Interviewer: The target is single-stranded DNA-binding protein from Elizabethkingia: MEKTNRIYLSGEIIADVDFSCESCAIAWVKLETIDSFVDEAGEEYSTVQDHNLVAVGNIAEIFKNFLLKGMKIQVWGKLAYHSYKEGDKDLRHVSIHVEKVKY

The starting nanobody is: QVQLVESGGGLVQAGGSLRLSCAVSGRISSISTMGWFRQAPGKEREFVATISLSIGYTLYADSVKGRFTISRDTAKNMVFLQMNSLKIEDTALYYCAVNLEGLLWAEPPEEDFDYWGQGTQVTVSS

The two are predicted to dock like this:
């Protein structure tokens, strides 16, 4: 069995794309997804989730110049975890590093 | 069925220029991404340049940035590669390729391209 780290999301950009550094070409993106579920009684439920996307290099430039809040996009990438300490707590931050996009 | 035909290859002295053309027969969507790859003898095929037909976004391999320019003529279904300041290392068989889904990549993998031309030879002499 091959070990894999692959993410596919289809959703909407829900905040202005955040560019932290022009010379490093990094973009932070919030993507909203909605999952729908119907229970045994036929009642419909929805789960809304916000995902943190990180793009670097030319993908960051694509988000900067062509992909705006309100647009629906598809992204492929990898989960990435960053651990850090806040006081005496060990915390984890998760993001999706974008490798390709379709708008 | 899509067919791609490259032209414009040939022999050129180092420091010279060539312009490659890729004609597309058949229908492709304006969302398609087209590109150029190259393969030197004994080497694996490598990415050279891509262009999104709908928005005109261009991407280049580091080895050709500043020397090569990809462009499009959407009315004629053609893509071009202007190659300036050619080096001996640019000697290769150059392929035109298309991705029909309109994908944009950090680095374009050849397996994401749906159709390929037969290639046109570029030979750079000293």
């Amino acid at each position: 069995m091959e070990k894999t780290n692959r993410i596919y999301l289809s959703g909407e950009i829900i905040a202005d794309v955040d560019f932290s550094c022009e010379s490093c070409a990094i973009a932070w993106v919030k993507l909203e997804t909605i999952d729908s579920f119907v229970d045994e009684a036929g009642e419909e439920y929805s789960t809304v989730q916000d995902h943190n996307l990180v793009a670097v290099g030319n993908i960051a430039e694509i988000f900067k110049n062509f992909l705006l809040k309100g647009m629906k996009i598809q992204v492929w990438g990898k989960l990435a975890y960053h651990s850090y300490k806040e006081g005496d707590k060990d915390l984890r931050h998760v993001s999706i590093h974008v490798e390709k996009v379709k708008y | 069925q899509v067919q791609l035909v490259e032209s414009g290859g040939g022999l050129v002295q180092a420091g010279g220029s060539l312009r490659l053309s890729c004609a597309v027969s058949g229908r492709i969507s304006s969302i398609s991404t087209m590109g150029w790859f190259r393969q030197a003898p004994g080497k694996e095929r490598e990415f050279v340049a891509t262009i999104s037909l709908s928005i005109g976004y261009t991407l280049y391999a580091d080895s050709v940035k500043g020397r090569f320019t990809i462009s499009r003529d959407t009315a004629k279904n053609m893509v071009f590669l202007q190659m300036n300041s050619l080096k001996i290392e640019d000697t290769a068989l150059y392929y035109c390729a298309v991705n029909l889904e309109g994908l944009l990549w950090a680095e374009p993998p050849e397996e994401d391209f749906d159709y390929w031309g037969q290639g046109t030879q570029v030979t750079v002499s000293s």

Designer: All structures and outcomes here are computed predictions, not measurements.

Interviewer: Numbering each chain sequentially, take the binder changes S54K+W105Y. S54 in CDR2 hydrogen-bonds to target Y103, while W105 in CDR3 rests on target K100 and bonds through its backbone to target N58. Which way, if any, does binding move?

Designer: Sharply downward, by prediction, and the variant cannot be placed reliably. Lysine may crowd the interface, or tyrosine may cover too little of it.

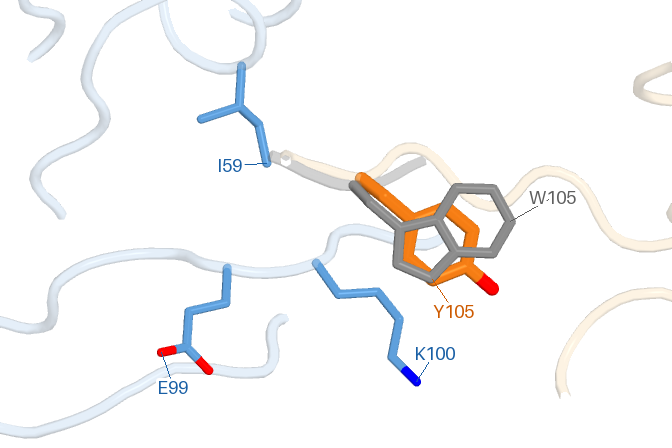
Binder W105Y near target I59, E99 and K100, with the old side chain gray, the new one orange and target residues blue. Throughout, dashed lines are the polar contacts of just the one model drawn; a bond that most other predictions lack is treated as absent in the text.

Interviewer: Could Y57V+L103S boost affinity? Y57 in CDR2 meets the target's helical I62 and F66 and bonds to its N58 backbone. L103 in CDR3 lies against target W76 and K102.

Designer: No, predicted binding falls steeply, leaving no dependable arrangement. Both side chains shrink, plausibly giving up too much nonpolar contact.

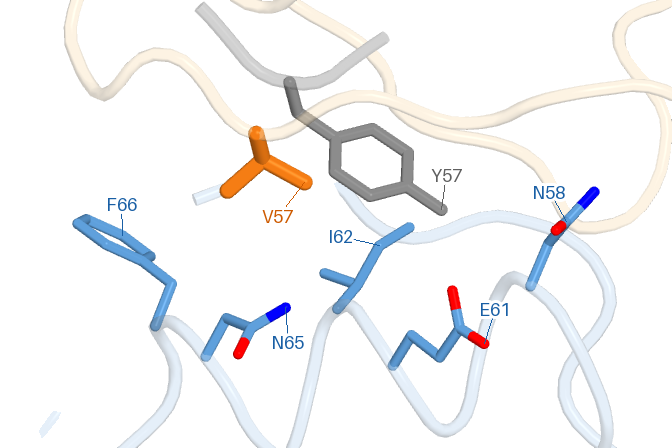
Binder Y57V near target N58, I62 and F66.

Interviewer: Should S52A+L103W be avoided? S52 in CDR2 only grazes target Y103, and L103 has those same W76 and K102 contacts.

Designer: No, predicted binding improves, so this becomes the parent, the design we build on. A52 makes no lasting contact, but W103 spreads over target Q74, W76, K100, V101 and K102. Its broad ring probably suits that strand surface, though the alanine may contribute. Binder E101 gains a backbone bond to target K102, while binder Y57 loses its hydrogen bond.

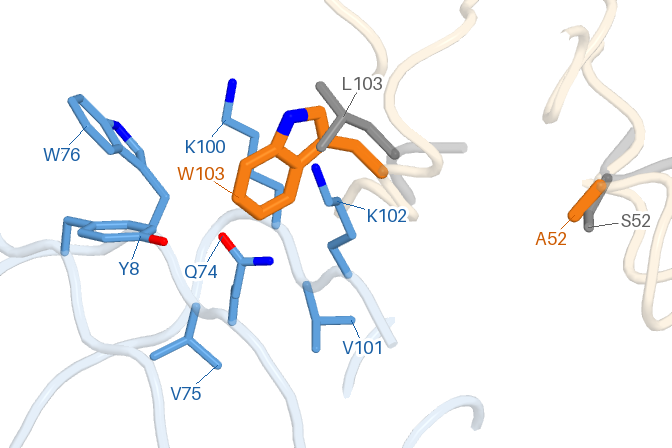
Binder S52A+L103W with target Q74, W76, K100 and K102.

Interviewer: What is your best estimate for L59I+W105S? L59 in CDR2 leans on target N58, and W105 covers target K100.

Designer: It greatly weakens binding, by this estimate, and the binder's position becomes uncertain. Serine cannot shield the lysine's carbon chain as tryptophan can, though branching at 59 could also hurt.

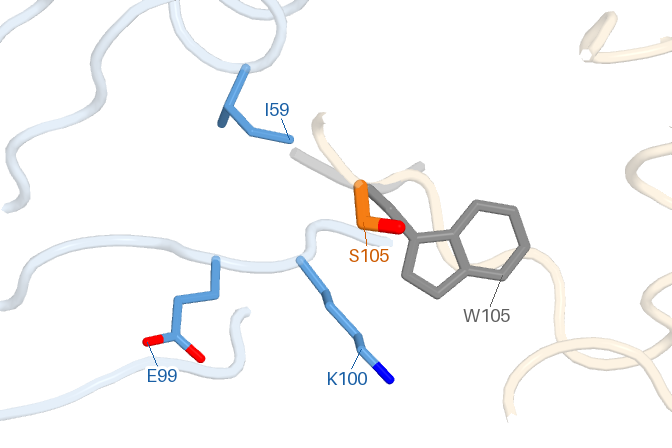
Binder W105S near target I59, E99 and K100.

Interviewer: Does binding survive Y57F+E101D intact? Y57 touches target I62 and F66, and the backbone of E101 in CDR3 bonds to target K102.

Designer: No, it is predicted to weaken. Both new residues keep those contacts, but binder W105 loses its backbone bond to target N58. The loop may shift subtly, though the cause is unclear.

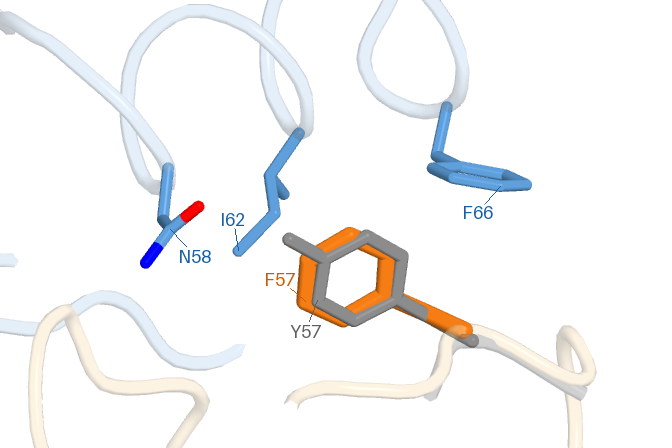
Binder Y57F beside target N58, I62 and F66.

Interviewer: In what direction does S54G+A106D take binding? S54 bonds to target Y103, and A106 in CDR3 makes backbone bonds to target N58 and E99.

Designer: Upward, in the prediction, giving a new parent. G54 merely brushes target Y103. D106 keeps the backbone bond to target N58, adds side-chain bonds to that residue's backbone and side chain, and touches target I59. The E99 bond goes, as does binder W105's bond to N58. Target N58 begins a helix, where exposed backbone NH groups often welcome a carboxylate. That may explain the gain, but glycine could share the credit.

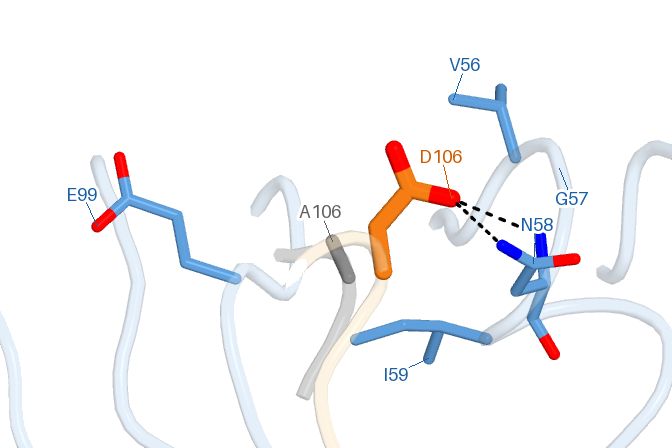
Binder A106D beside target G57, N58, I59 and E99.

Interviewer: Could L59I+L104D strengthen binding? L59 touches target N58. L104 in CDR3 nestles against target I62 and Y103 and pairs backbones with target V101.

Designer: No, a large loss is predicted, with no trustworthy complex. Burying a charge among nonpolar side chains is probably costly, although L59I also comes along.

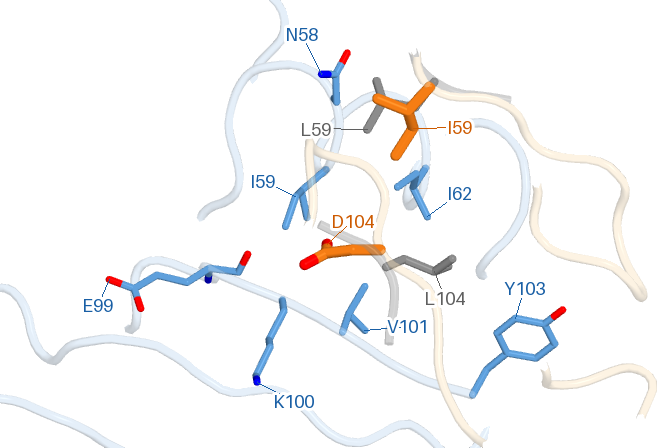
Binder L59I+L104D overlaid on the parent's pose, with target N58, I62, V101 and Y103.

Interviewer: Is Y57F+G102P one to avoid? Y57 contacts target I62 and F66, while G102 in CDR3 skims target V101 and K102.

Designer: Yes, predicted binding drops heavily. Yet F57 keeps its contacts, and P102 touches target K102 and Y103, pairing backbones with the latter. Binder E101 gains a salt bridge to target K102, and binder L104 reaches target L67. These additions don't explain the loss; proline may strain the loop.

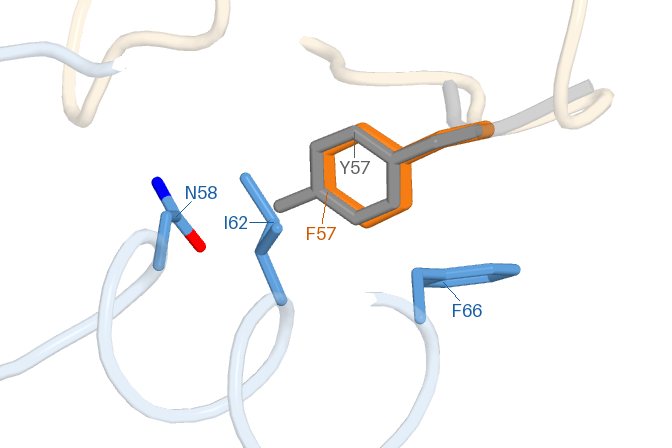
Binder Y57F near target N58, I62 and F66.

Interviewer: Would you estimate that I55V+W103E strengthens, weakens or preserves binding? I55 in CDR2 sits against target F66 and Y103. W103 now spans target Q74 to W76 and K100 to K102.

Designer: It weakens it greatly, by this estimate. V55 keeps both partners, but E103 retains only target K100, forming a salt bridge. Binder E101 also bridges to target K102. Exposed charge pairs apparently cannot replace the ring's broad coverage.

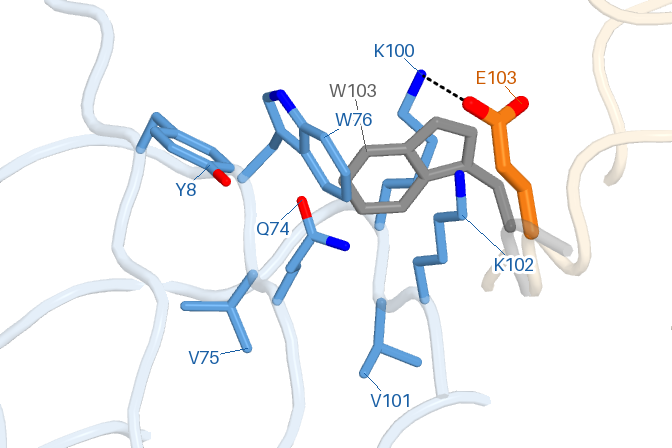
Binder W103E with target Q74, W76, K100 and K102.

Interviewer: Does binding hold up under I31T+Y57N? I31 in CDR1 has no persistent target contact, and Y57 lies on target I62 and F66.

Designer: Yes, and it is predicted to improve, making this the parent. T31 lightly touches target Y103, and N57 keeps only I62. Binder W105 regains its backbone bond to target N58, while binder D106 keeps just its side-chain bond to that residue's backbone. The contacts offer no clear reason for the gain, but a ring at 57 seems dispensable.

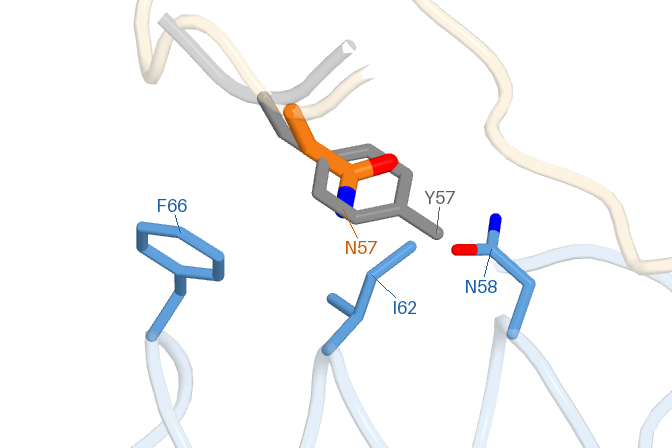
Binder Y57N beside target N58, I62 and F66.

Interviewer: Where does L59V+G102E send binding? L59 rests on target N58, and G102 lightly meets target V101 and K102.

Designer: Far downward, by prediction, without a credible pose. Despite the nearby lysine, position 102 may need glycine's flexibility, which would also fit the proline result. Valine could contribute too.

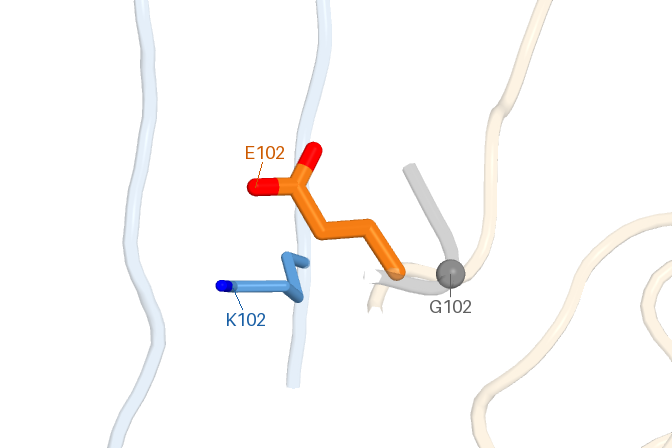
Binder G102E overlaid on the parent's pose, near target K102.

Interviewer: Could G54S+W103G raise affinity? G54 grazes target Y103, and W103 covers the target's strands around W76.

Designer: No, predicted affinity falls sharply, and no convincing placement emerges. Serine at 54 appears in earlier parents, so the missing tryptophan is the likelier cause.

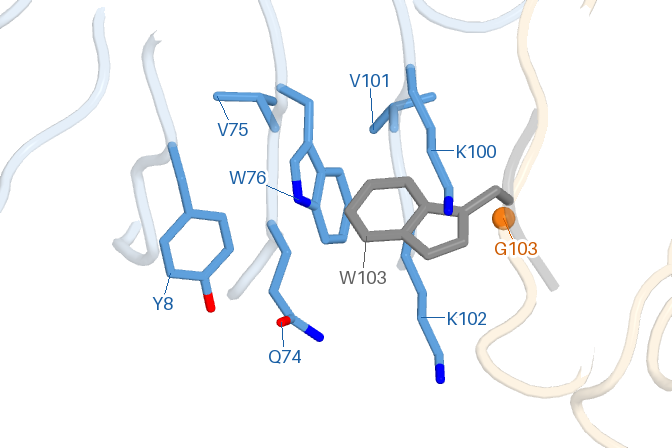
Binder W103G with target Q74, W76, K100 and K102.

Interviewer: Should we steer clear of W103Q+L104V? W103 lies across that same patch, and L104 meets target I62, V101 and Y103.

Designer: Yes, a major drop is predicted, with the binder's position unresolved. Glutamine lacks the broad ring and valine has less reach, so two neighboring anchors probably suffer together.

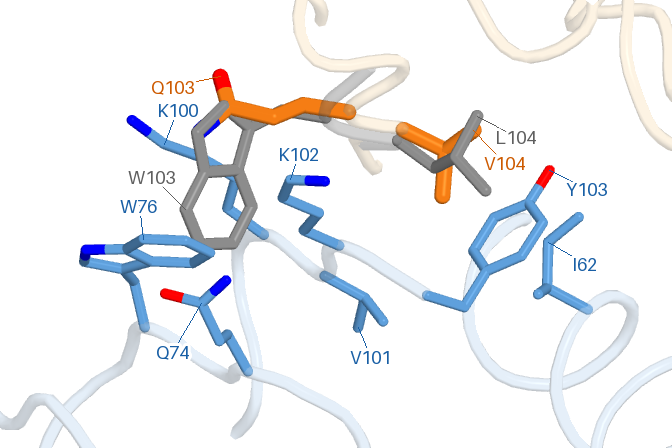
Binder W103Q+L104V with target I62, W76, V101 and Y103.

Interviewer: What is your estimate for I55L+G102E? I55 contacts target F66 and Y103, and G102 sits just beside target V101 and K102.

Designer: Much weaker binding, by this estimate, again with no reliable complex. Two different pairings now cast suspicion on G102E, although neither isolates it.

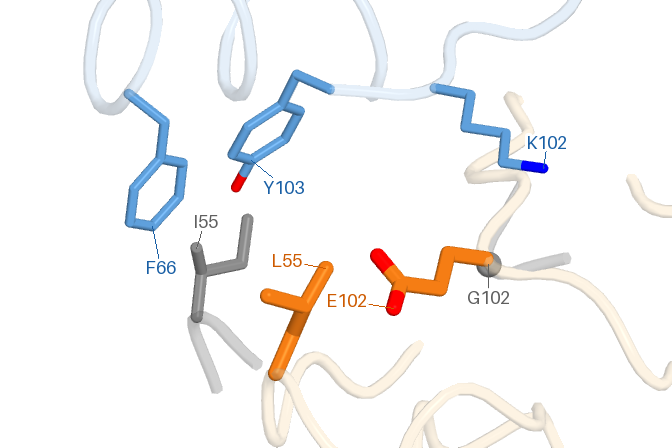
Binder I55L+G102E with target F66, K102 and Y103.

Interviewer: Does binding come through L59F+D106S intact? L59 touches target N58, while D106 bonds to the N58 backbone and contacts target I59.

Designer: No, it is predicted to weaken greatly. F59 still meets target N58. S106 keeps target I59 and pairs backbones with target E99, but loses the N58 bond. Either the missing carboxylate or the bulkier ring could be responsible.

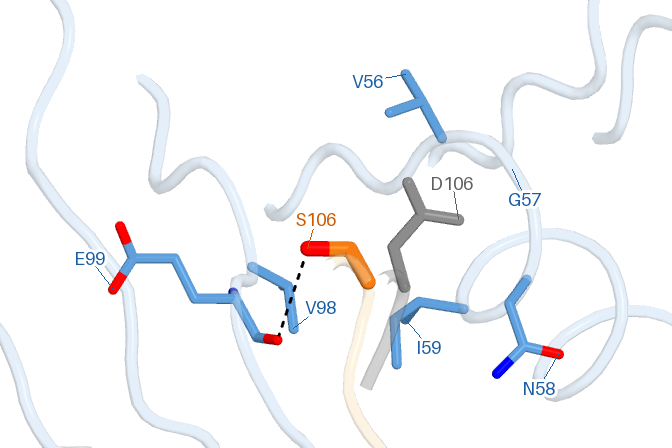
Binder D106S near target N58, I59 and E99.

Interviewer: Which way, if any, does D106E+P108V move binding? D106 engages target N58 and I59, while P108 in CDR3 has no regular target contact.

Designer: Predicted binding stays about level, so the parent stands. E106 touches target V56, I59 and E99, bonds to target H97 and pairs backbones with E99. V108 stays clear, and binder W103 loses target V75. The longer acid seems to offset the lost N58 bond with new partners.

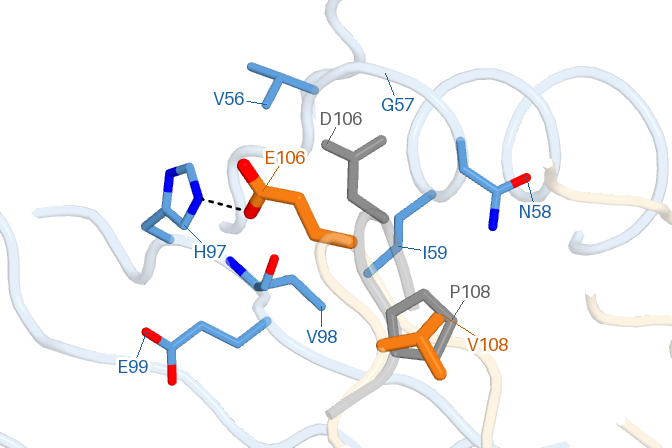
Binder D106E+P108V with target V56, N58, I59, H97 and E99.

Interviewer: Which design is best overall?

Designer: The one carrying I31T+S52A+S54G+Y57N+L103W+A106D, with a confidently modelled interface and far better predicted binding than the start: QVQLVESGGGLVQAGGSLRLSCAVSGRISSTSTMGWFRQAPGKEREFVATIALGIGNTLYADSVKGRFTISRDTAKNMVFLQMNSLKIEDTALYYCAVNLEGWLWDEPPEEDFDYWGQGTQVTVSS

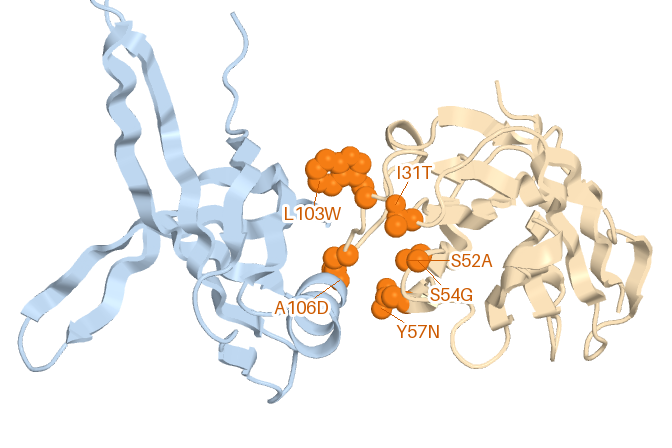
The final complex, with the target pale blue, the binder pale orange and changed side chains as orange spheres.

Interviewer: What does this target want from a binder?

Designer: The predictions favor an interface carried by CDR3. They favor tryptophan at 103 across the target's W76 patch, leucine at 104 against target I62 and Y103, tryptophan at 105 over target K100, and an acid at 106 near the helix starting at target N58. Binder E101 and D112 add salt bridges to target K102 and K100, respectively. In CDR2, I55 covers target F66 and Y103, L59 meets target N58, and a small asparagine suffices at 57.

They disfavor small or polar residues at 103, shrinking or charging 104, shrinking 105, and replacing G102 or L59. Because every variant pairs two changes, each preference remains an inference.